Tuning a minibinder against bacterial D-aminoacyl-tRNA deacylase

The surface this binder covers is an exposed β-strand near the C-terminus of bacterial D-aminoacyl-tRNA deacylase, together with the neighbouring loops and short helical turns. The binder has 68 residues, and its first strand runs alongside that target strand. All structures and binding effects here are computed, and would need confirming at the bench.

Target sequence: MRAVAQRVGQASVTVDGREVGRIGAGLVVLLGVGQADEPPQALWLADKIAGLRVFADEAGKLNLSVGEIGGQVLVVSQFTLWGDCAKGRRPSFGRAAEPGKALALYELFVARLRELGLGVATGQFGAMMDVSLVNQGPVTLLLDSEKTF

Starting binder: SERIRMIVKIRLSPKKGYSIIVQQNDDGDAKGIVIAPKDGGLIVEAIAGDDIEKTLEEALKIVEKLLS

Backbone model:
């Protein structure tokens, strides 16, 4: 299971001109579910993201997780091709899961983040979505449960 | 200090199978990618412009041509 996490000061998701999700400071997570993914991959990736130390402490060091700053997570289902375009690298794509499996593991991922005590907003799975965010830093992280990268 | 802000706009269309991602630093040009179905696979096209909203509009035109 693959994710792109972006550190944000704010983000929102709009469907048909209506906002369906919004966060302030926190993380936007673009989640891609592969054909070989099972529940352990979703749980591992949720735990990894919840523990990412990408927020500054009082000394300005990146020592805090999203939960420790009282931030939120916006989860959007997507096979993401957010490679680092500034470096000219092509993103690596595994085979995407069928919609039913993708939805189930996406819901498990979201449920796990909430179980860990995080405030989670979502897009609308299967809908055409417009996502707007302001990346702070910038900080963009690529995560892969298969460790391909 | 991490004071650089990057505005990001993403259009996702699961039913049509395309994605558009455009980003812009406060002091830079807009850059993005179009990911769309073609010939049983996915293609990736790069796009650039001087304004994120206009660059997103140009990306939508590219998608319309690819899906026609």
């Amino acid at each position: 299971m693959r994710a792109v996490a972006q550190r944000v000061g704010q983000a929102s998701v709009t469907v048909d001109g209506r906002e369906v999700g919004r966060i302030g400071a926190g993380l936007v997570v673009l989640l891609g579910v592969g054909q070989a993914d099972e529940p352990p991959q979703a749980l591992w990736l949720a735990d990894k993201i919840a523990g990412l130390r990408v927020f500054a402490d009082e000394a300005g060091k990146l020592n805090l997780s999203v939960g420790e700053i009282g931030g939120q997570v916006l989860v959007v289902s997507q096979f993401t091709l957010w490679g680092d375009c500034a470096k000219g690298r092509r993103p690596s794509f595994g085979r995407a899961a069928e919609p039913g499996k993708a939805l189930a593991l996406y819901e498990l991922f979201v449920a796990r983040l909430r179980e860990l005590g995080l405030g989670v907003a979502t897009g609308q799975f299967g809908a055409m979505m417009d996502v707007s965010l302001v990346n702070q830093g910038p900080v963009t992280l690529l995560l892969d449960s298969e460790k391909t990268f | 200090s991490e004071r650089i802000r990057m505005i990001v706009k993403i259009r996702l269309s699961p039913k049509k199978g395309y994605s558009i991602i455009v980003q812009q630093n406060d002091d830079g040009d807009a850059k993005g990618i179009v990911i769309a179905p073609k010939d049983g696979g996915l293609i990736v096209e790069a796009i650039a412009g001087d304004d994120i909203e206009k660059t997103l509009e140009e990306a939508l035109k590219i998608v319309e041509k690819l899906l026609s």

Each round mutates the current lead, initially the starting binder, and is judged against it. Mutated residues always belong to the binder.

Round 1. In silico, serine in place of Ile4 plus isoleucine in place of Pro37 should raise affinity. Ile4 makes a backbone hydrogen bond to target Gly137 and rests on Pro138, whereas serine only grazes that loop. Pro37 has no stable contact, but isoleucine reaches target Phe79 and Phe93. Covering these aromatic rings with a hydrophobic side chain is the likelier source of the gain. This variant becomes the current lead.

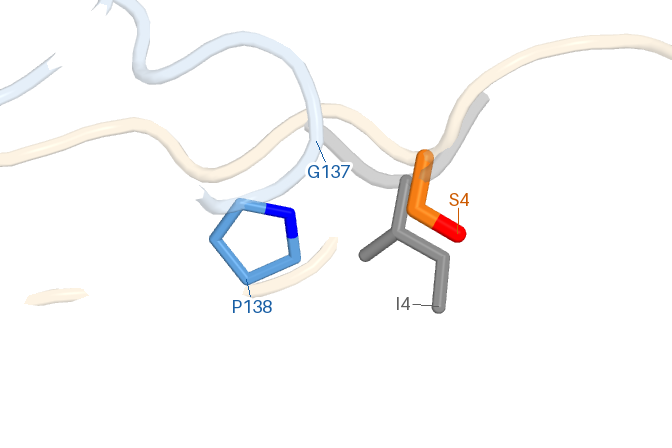
Serine in place of Ile4 near target Gly137 and Pro138, with the old side chain gray, the new one orange and target residues blue. Throughout, dashed lines are the polar contacts of just the one model drawn; the text follows the consensus of the predictions, so the two can differ.

Round 2. Predicted affinity after serine in place of Lys9 and phenylalanine in place of Ser13: sharply reduced. In the lead, Lys9 hydrogen-bonds to target Ser132 and Ser13 sits against target Met128. The variant has no reliable binding mode, so its contacts are unknown. Serine may be too short for the first job, or phenylalanine too bulky for the second.

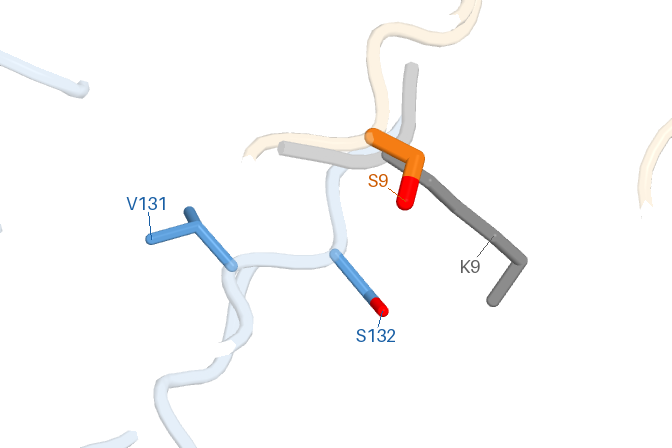
Serine in place of Lys9, with target Val131 and Ser132.

Round 3. Putting tyrosine in place of Arg3, glycine in place of Met6 and asparagine in place of Pro14 renders the binder far less potent in the model, with no convincing placement. Arg3 lies near the like-charged target Arg7, so it seems little loss. Met6, however, pairs its backbone with target Asn135 and covers Pro138, while Pro14 lies on target Phe79 and Gly126. Glycine and asparagine could give up both packing and rigidity.

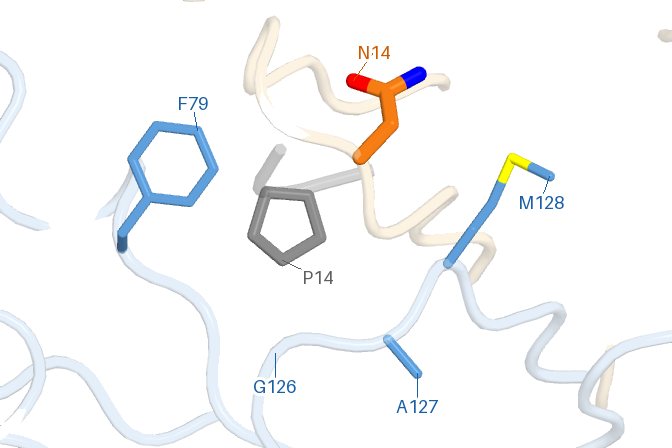
Asparagine in place of Pro14, with target Phe79, Gly126, Ala127 and Met128.

Round 4. Threonine in place of Met6, tryptophan in place of Arg11 and valine in place of Leu42 yield a binder expected to grip much less firmly. No trustworthy complex emerges. Arg11 lies across target Met128 and forms a salt bridge with Asp130, which tryptophan cannot do. The shorter threonine and valine may also fall short of target Pro138 and of Pro91 and Phe93, respectively.

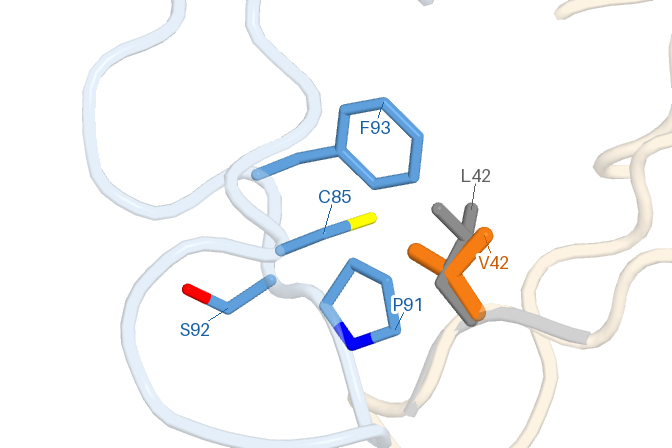
Valine in place of Leu42, with target Cys85, Pro91, Ser92 and Phe93.

Round 5. In silico, arginine in place of Leu12, glutamine in place of Ser13 and alanine in place of Gly41 should lower affinity greatly. The variant cannot be placed with confidence. Gly41 only skims target Pro91, and Ser13 meets target Met128. My main suspect is position 12, where leucine packs against target Met129 and arginine would push a charge into a greasy spot.

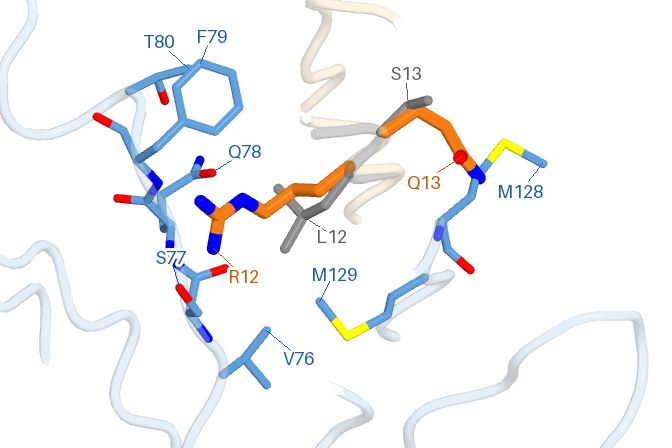
Arginine in place of Leu12 and glutamine in place of Ser13, with target Gln78, Phe79, Met128 and Met129.

Round 6. Predicted affinity after valine in place of Lys9, isoleucine in place of Arg11 and leucine in place of Lys15: much reduced, with no settled binding mode. Lys15 hardly reaches target Gly126, but the other two bond to target Ser132 and Asp130. Valine and isoleucine suit strands, yet cannot supply those polar side-chain interactions.

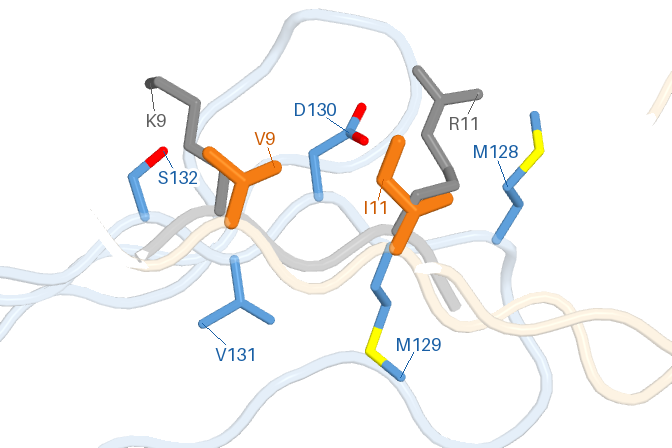
Isoleucine in place of Arg11 and valine in place of Lys9, with target Met128, Asp130 and Ser132.

Round 7. Isoleucine in place of Arg11, tyrosine in place of Ile37 and arginine in place of Leu42 render the binder far less potent by prediction. No dependable complex is found. Besides removing the partner of target Asp130, this set changes both aliphatic residues that cover target Phe93, adding bulk at one and charge at the other. Any of these could be responsible.

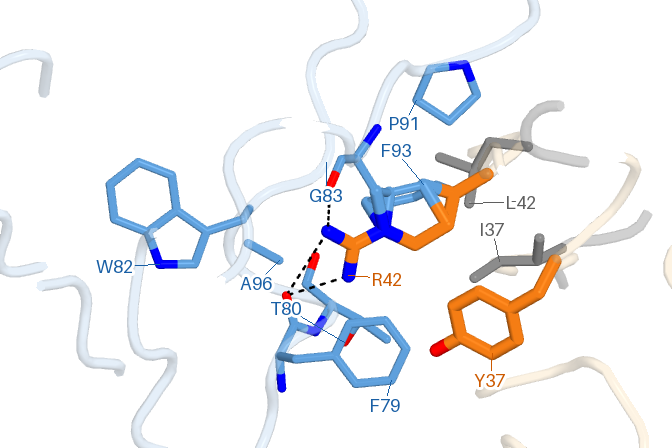
Arginine in place of Leu42 and tyrosine in place of Ile37, with target Phe79, Pro91 and Phe93.

Round 8. Valine in place of Lys15, lysine in place of Tyr18 and phenylalanine in place of Leu42 yield a binder modelled to grip much less firmly. Its placement is uncertain. A rigid ring may not fit where leucine meets target Pro91 and Phe93. Tyr18 just brushes target Phe79 and Met128, though it could be supporting the binder's own fold.

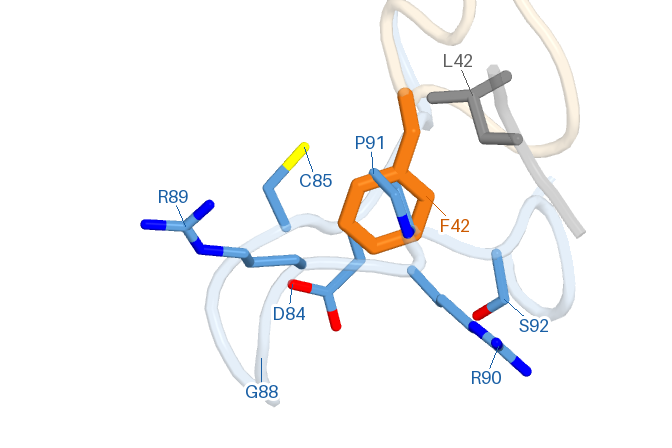
Phenylalanine in place of Leu42, with target Cys85, Arg89, Pro91 and Ser92.

Round 9. In silico, asparagine in place of Arg5 and leucine in place of Ile35 should leave affinity about the same. Asparagine lies against target Val134 as arginine does, and leucine keeps the contact with target Thr80. Neither position appears to need its exact side chain. The current lead stays.

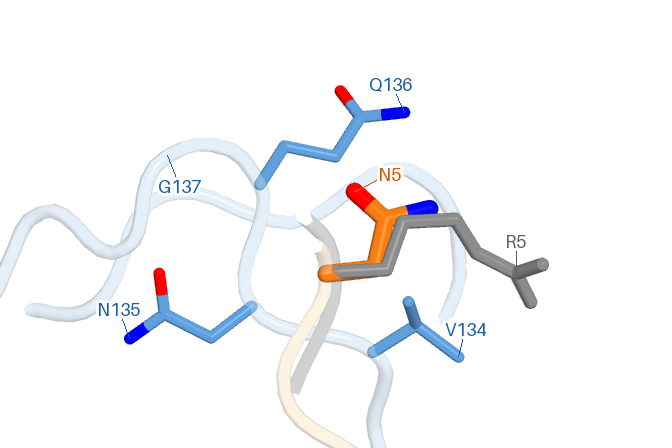
Asparagine in place of Arg5, with target Val134, Asn135 and Gln136.

Round 10. Predicted affinity after methionine in place of Val8 and isoleucine in place of Pro14: steeply reduced, without a credible complex. Val8 pairs with and packs against target Leu133, and methionine is longer and less strand-favoring. Isoleucine lacks the ring that fixes the binder's turn beside target Phe79 and Gly126. Hydrophobicity alone seems insufficient for at least one of these sites.

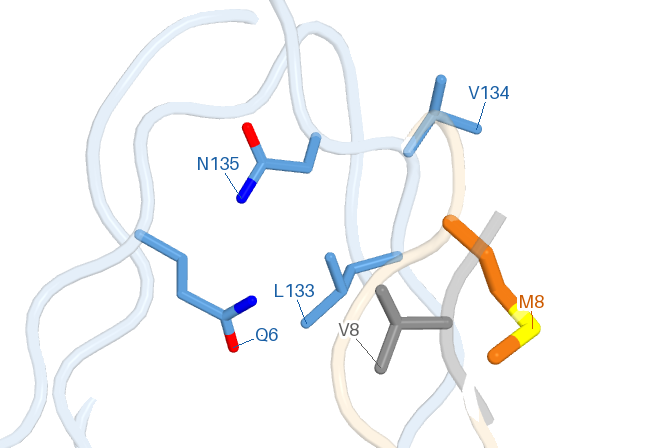
Methionine in place of Val8, with target Gln6, Leu133 and Val134.

Round 11. Glutamine in place of Ile7, phenylalanine in place of Arg11 and alanine in place of Ile35 render the binder much less potent in the calculation. Its position is unresolved. Ile7 has little contact with target Leu133, while alanine could leave a gap at target Thr80. Losing the salt bridge to target Asp130 is a recurring suspect, though never tested alone.

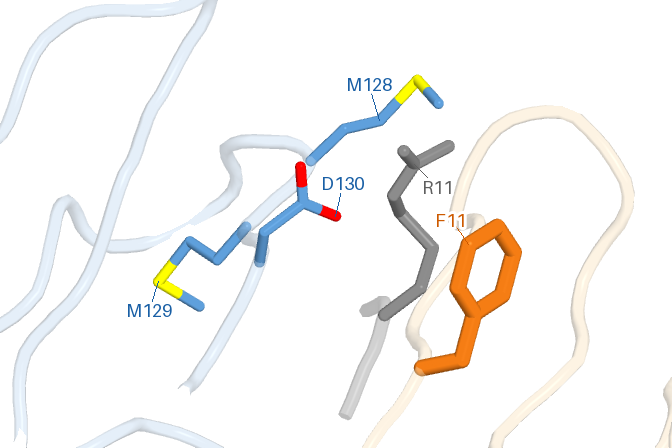
Phenylalanine in place of Arg11, with target Met128, Met129 and Asp130.

Round 12. Alanine in place of Lys15, arginine in place of Tyr18 and threonine in place of Ser19 yield a binder predicted to grip far less firmly. No clear binding mode remains. Ser19 hydrogen-bonds to target Gln78, and threonine's extra methyl might disturb that geometry. As in round 8, a positive charge also replaces the ring next to target Phe79.

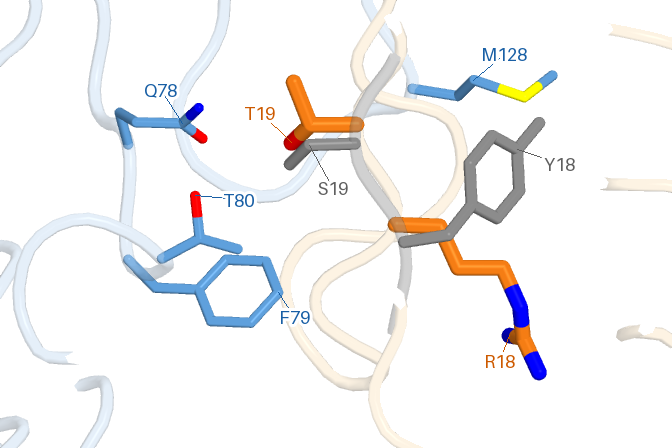
Threonine in place of Ser19 and arginine in place of Tyr18, with target Gln78, Phe79 and Met128.

Round 13. In silico, alanine in place of Arg3, isoleucine in place of Leu12 and tyrosine in place of Gly41 should raise affinity. Alanine removes a positive charge near target Arg7. Isoleucine keeps the backbone bond and packing with target Met129 and also reaches Gln78 and Phe79, while tyrosine meets target Arg89. These gains apparently outweigh lost packing of binder Ile10, Arg11 and Ile37 against target Val131, Asp130 and Phe79, respectively. All three mutations enter the current lead.

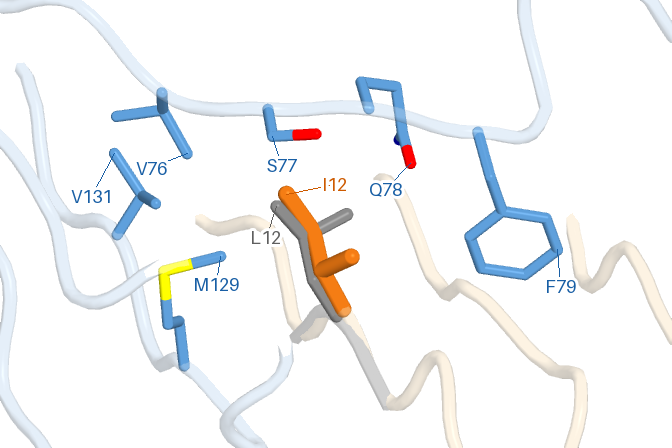
Isoleucine in place of Leu12, with target Gln78, Phe79 and Met129.

Round 14. Predicted affinity after asparagine in place of Glu2, aspartate in place of Ser13 and glutamate in place of Tyr41: improved. The mutated residues' contacts do not explain this. The salt bridge from Glu2 to target Arg7 and the packing of Tyr41 on target Arg89 both vanish, while aspartate simply stays against target Met128. A subtle repositioning may help, since binder Pro14 gains target Ala127 and binder Ile37 regains target Phe79. This variant takes over as the current lead.

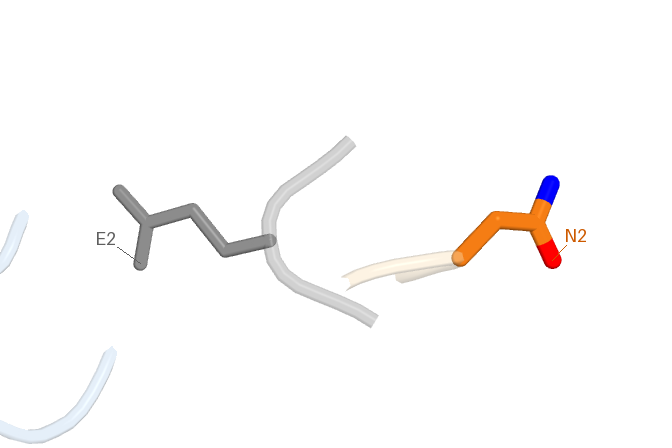
Asparagine in place of Glu2, with no target residue near enough to be drawn.

Round 15. Phenylalanine in place of Lys15 and tyrosine in place of Ile35 render the binder less potent in the model. Position 15 loses its faint touch on target Gly126, and tyrosine still sits on target Thr80. The rings add bulk without finding new partners, but the contacts offer no clear cause for the drop.

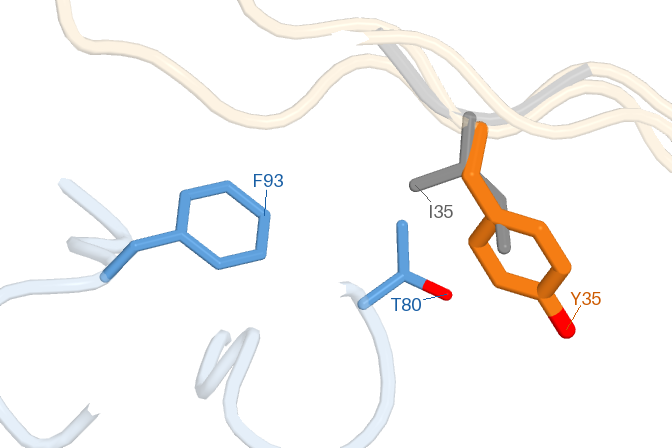
Tyrosine in place of Ile35, with target Thr80 and Phe93.

Round 16. Isoleucine in place of Ser4, glutamate in place of Gln23 and proline in place of Ile37 yield a binder expected to grip less firmly. Position 4 now has a backbone bond to target Gly137 with either side chain, and position 23 makes no lasting contact either way. Proline loses target Phe79 and Phe93, which supports the reading of round 1 without isolating it.

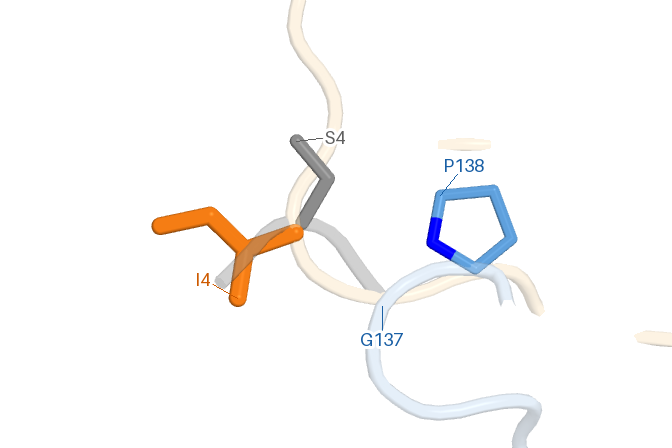
Isoleucine in place of Ser4, with target Gly137 and Pro138.

Round 17. In silico, leucine in place of Ile7 and methionine in place of Leu42 should barely alter affinity. Position 7 stays at the fringe of target Leu133. Methionine keeps the lead's packing on target Gly83 and Phe93, reaches Pro91 and Ser92, and makes a backbone bond to Pro91. A flexible hydrophobic chain seems to fit, but the extra contact brings no evident benefit, and the lead is kept.

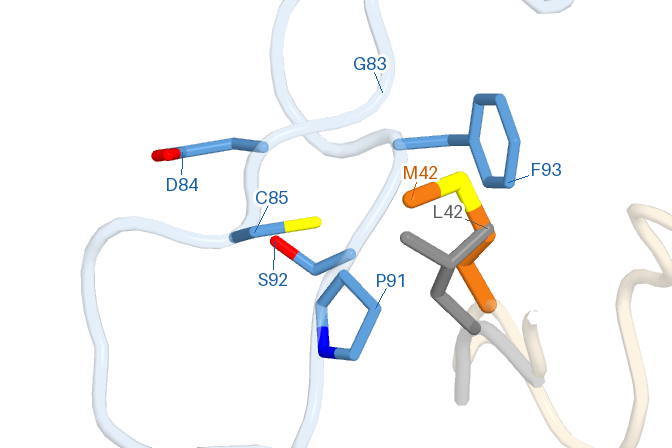
Methionine in place of Leu42, with target Gly83, Pro91, Ser92 and Phe93.

Round 18. Predicted affinity after glutamate in place of Lys15, alanine in place of Tyr18 and alanine in place of Leu42: greatly reduced. Position 15 leaves target Gly126, and position 18 no longer brushes target Met128. Ala42 contacts target Pro91 and Phe93 but not Gly83. Binder Ile10 regains target Val131, while binder Pro14 slips off target Phe79. The smaller side chains probably leave the aromatic patch less well covered.

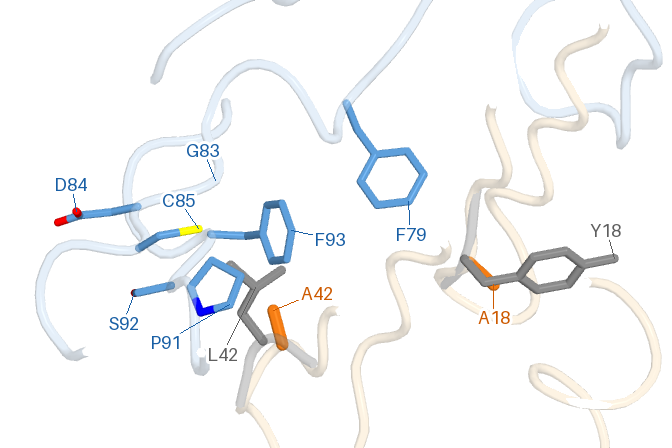
Alanine in place of both Leu42 and Tyr18, with target Phe79, Gly83, Pro91 and Phe93.

The best design overall comes from round 14, with a confidently modelled interface and predicted binding far better than the start. It carries Asn2, Ala3, Ser4, Ile12, Asp13, Ile37 and Glu41.

Final binder: SNASRMIVKIRIDPKKGYSIIVQQNDDGDAKGIVIAIKDGELIVEAIAGDDIEKTLEEALKIVEKLLS

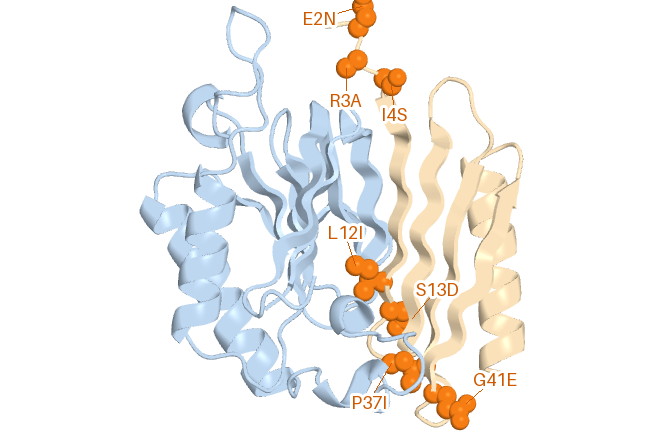
The final complex, with the target pale blue, the binder pale orange and side chains that differ from the start as orange spheres.

So what does this target want? The predictions favor a strand whose backbone pairs with target Met129, Val131, Leu133, Asn135 and Gly137. Along it, they favor hydrophobic Met6, Val8, Ile10 and Ile12 on the binder, with Lys9 and Arg11 serving target Ser132 and Asp130. Beyond the strand, they favor binder Pro14 against target Phe79, a small hydroxyl at 19 for target Gln78, and medium-sized aliphatic residues at 35, 37 and 42 over target Thr80, Phe79 and Phe93.

Binder positions 5 and 41 look more forgiving. The predictions argue against charges at 12 or 42, rings at 13, 35, 37 or 42, hydrophobic replacements for Arg11, and removing Tyr18 or Lys15. Since every round combines mutations, these preferences remain inferences.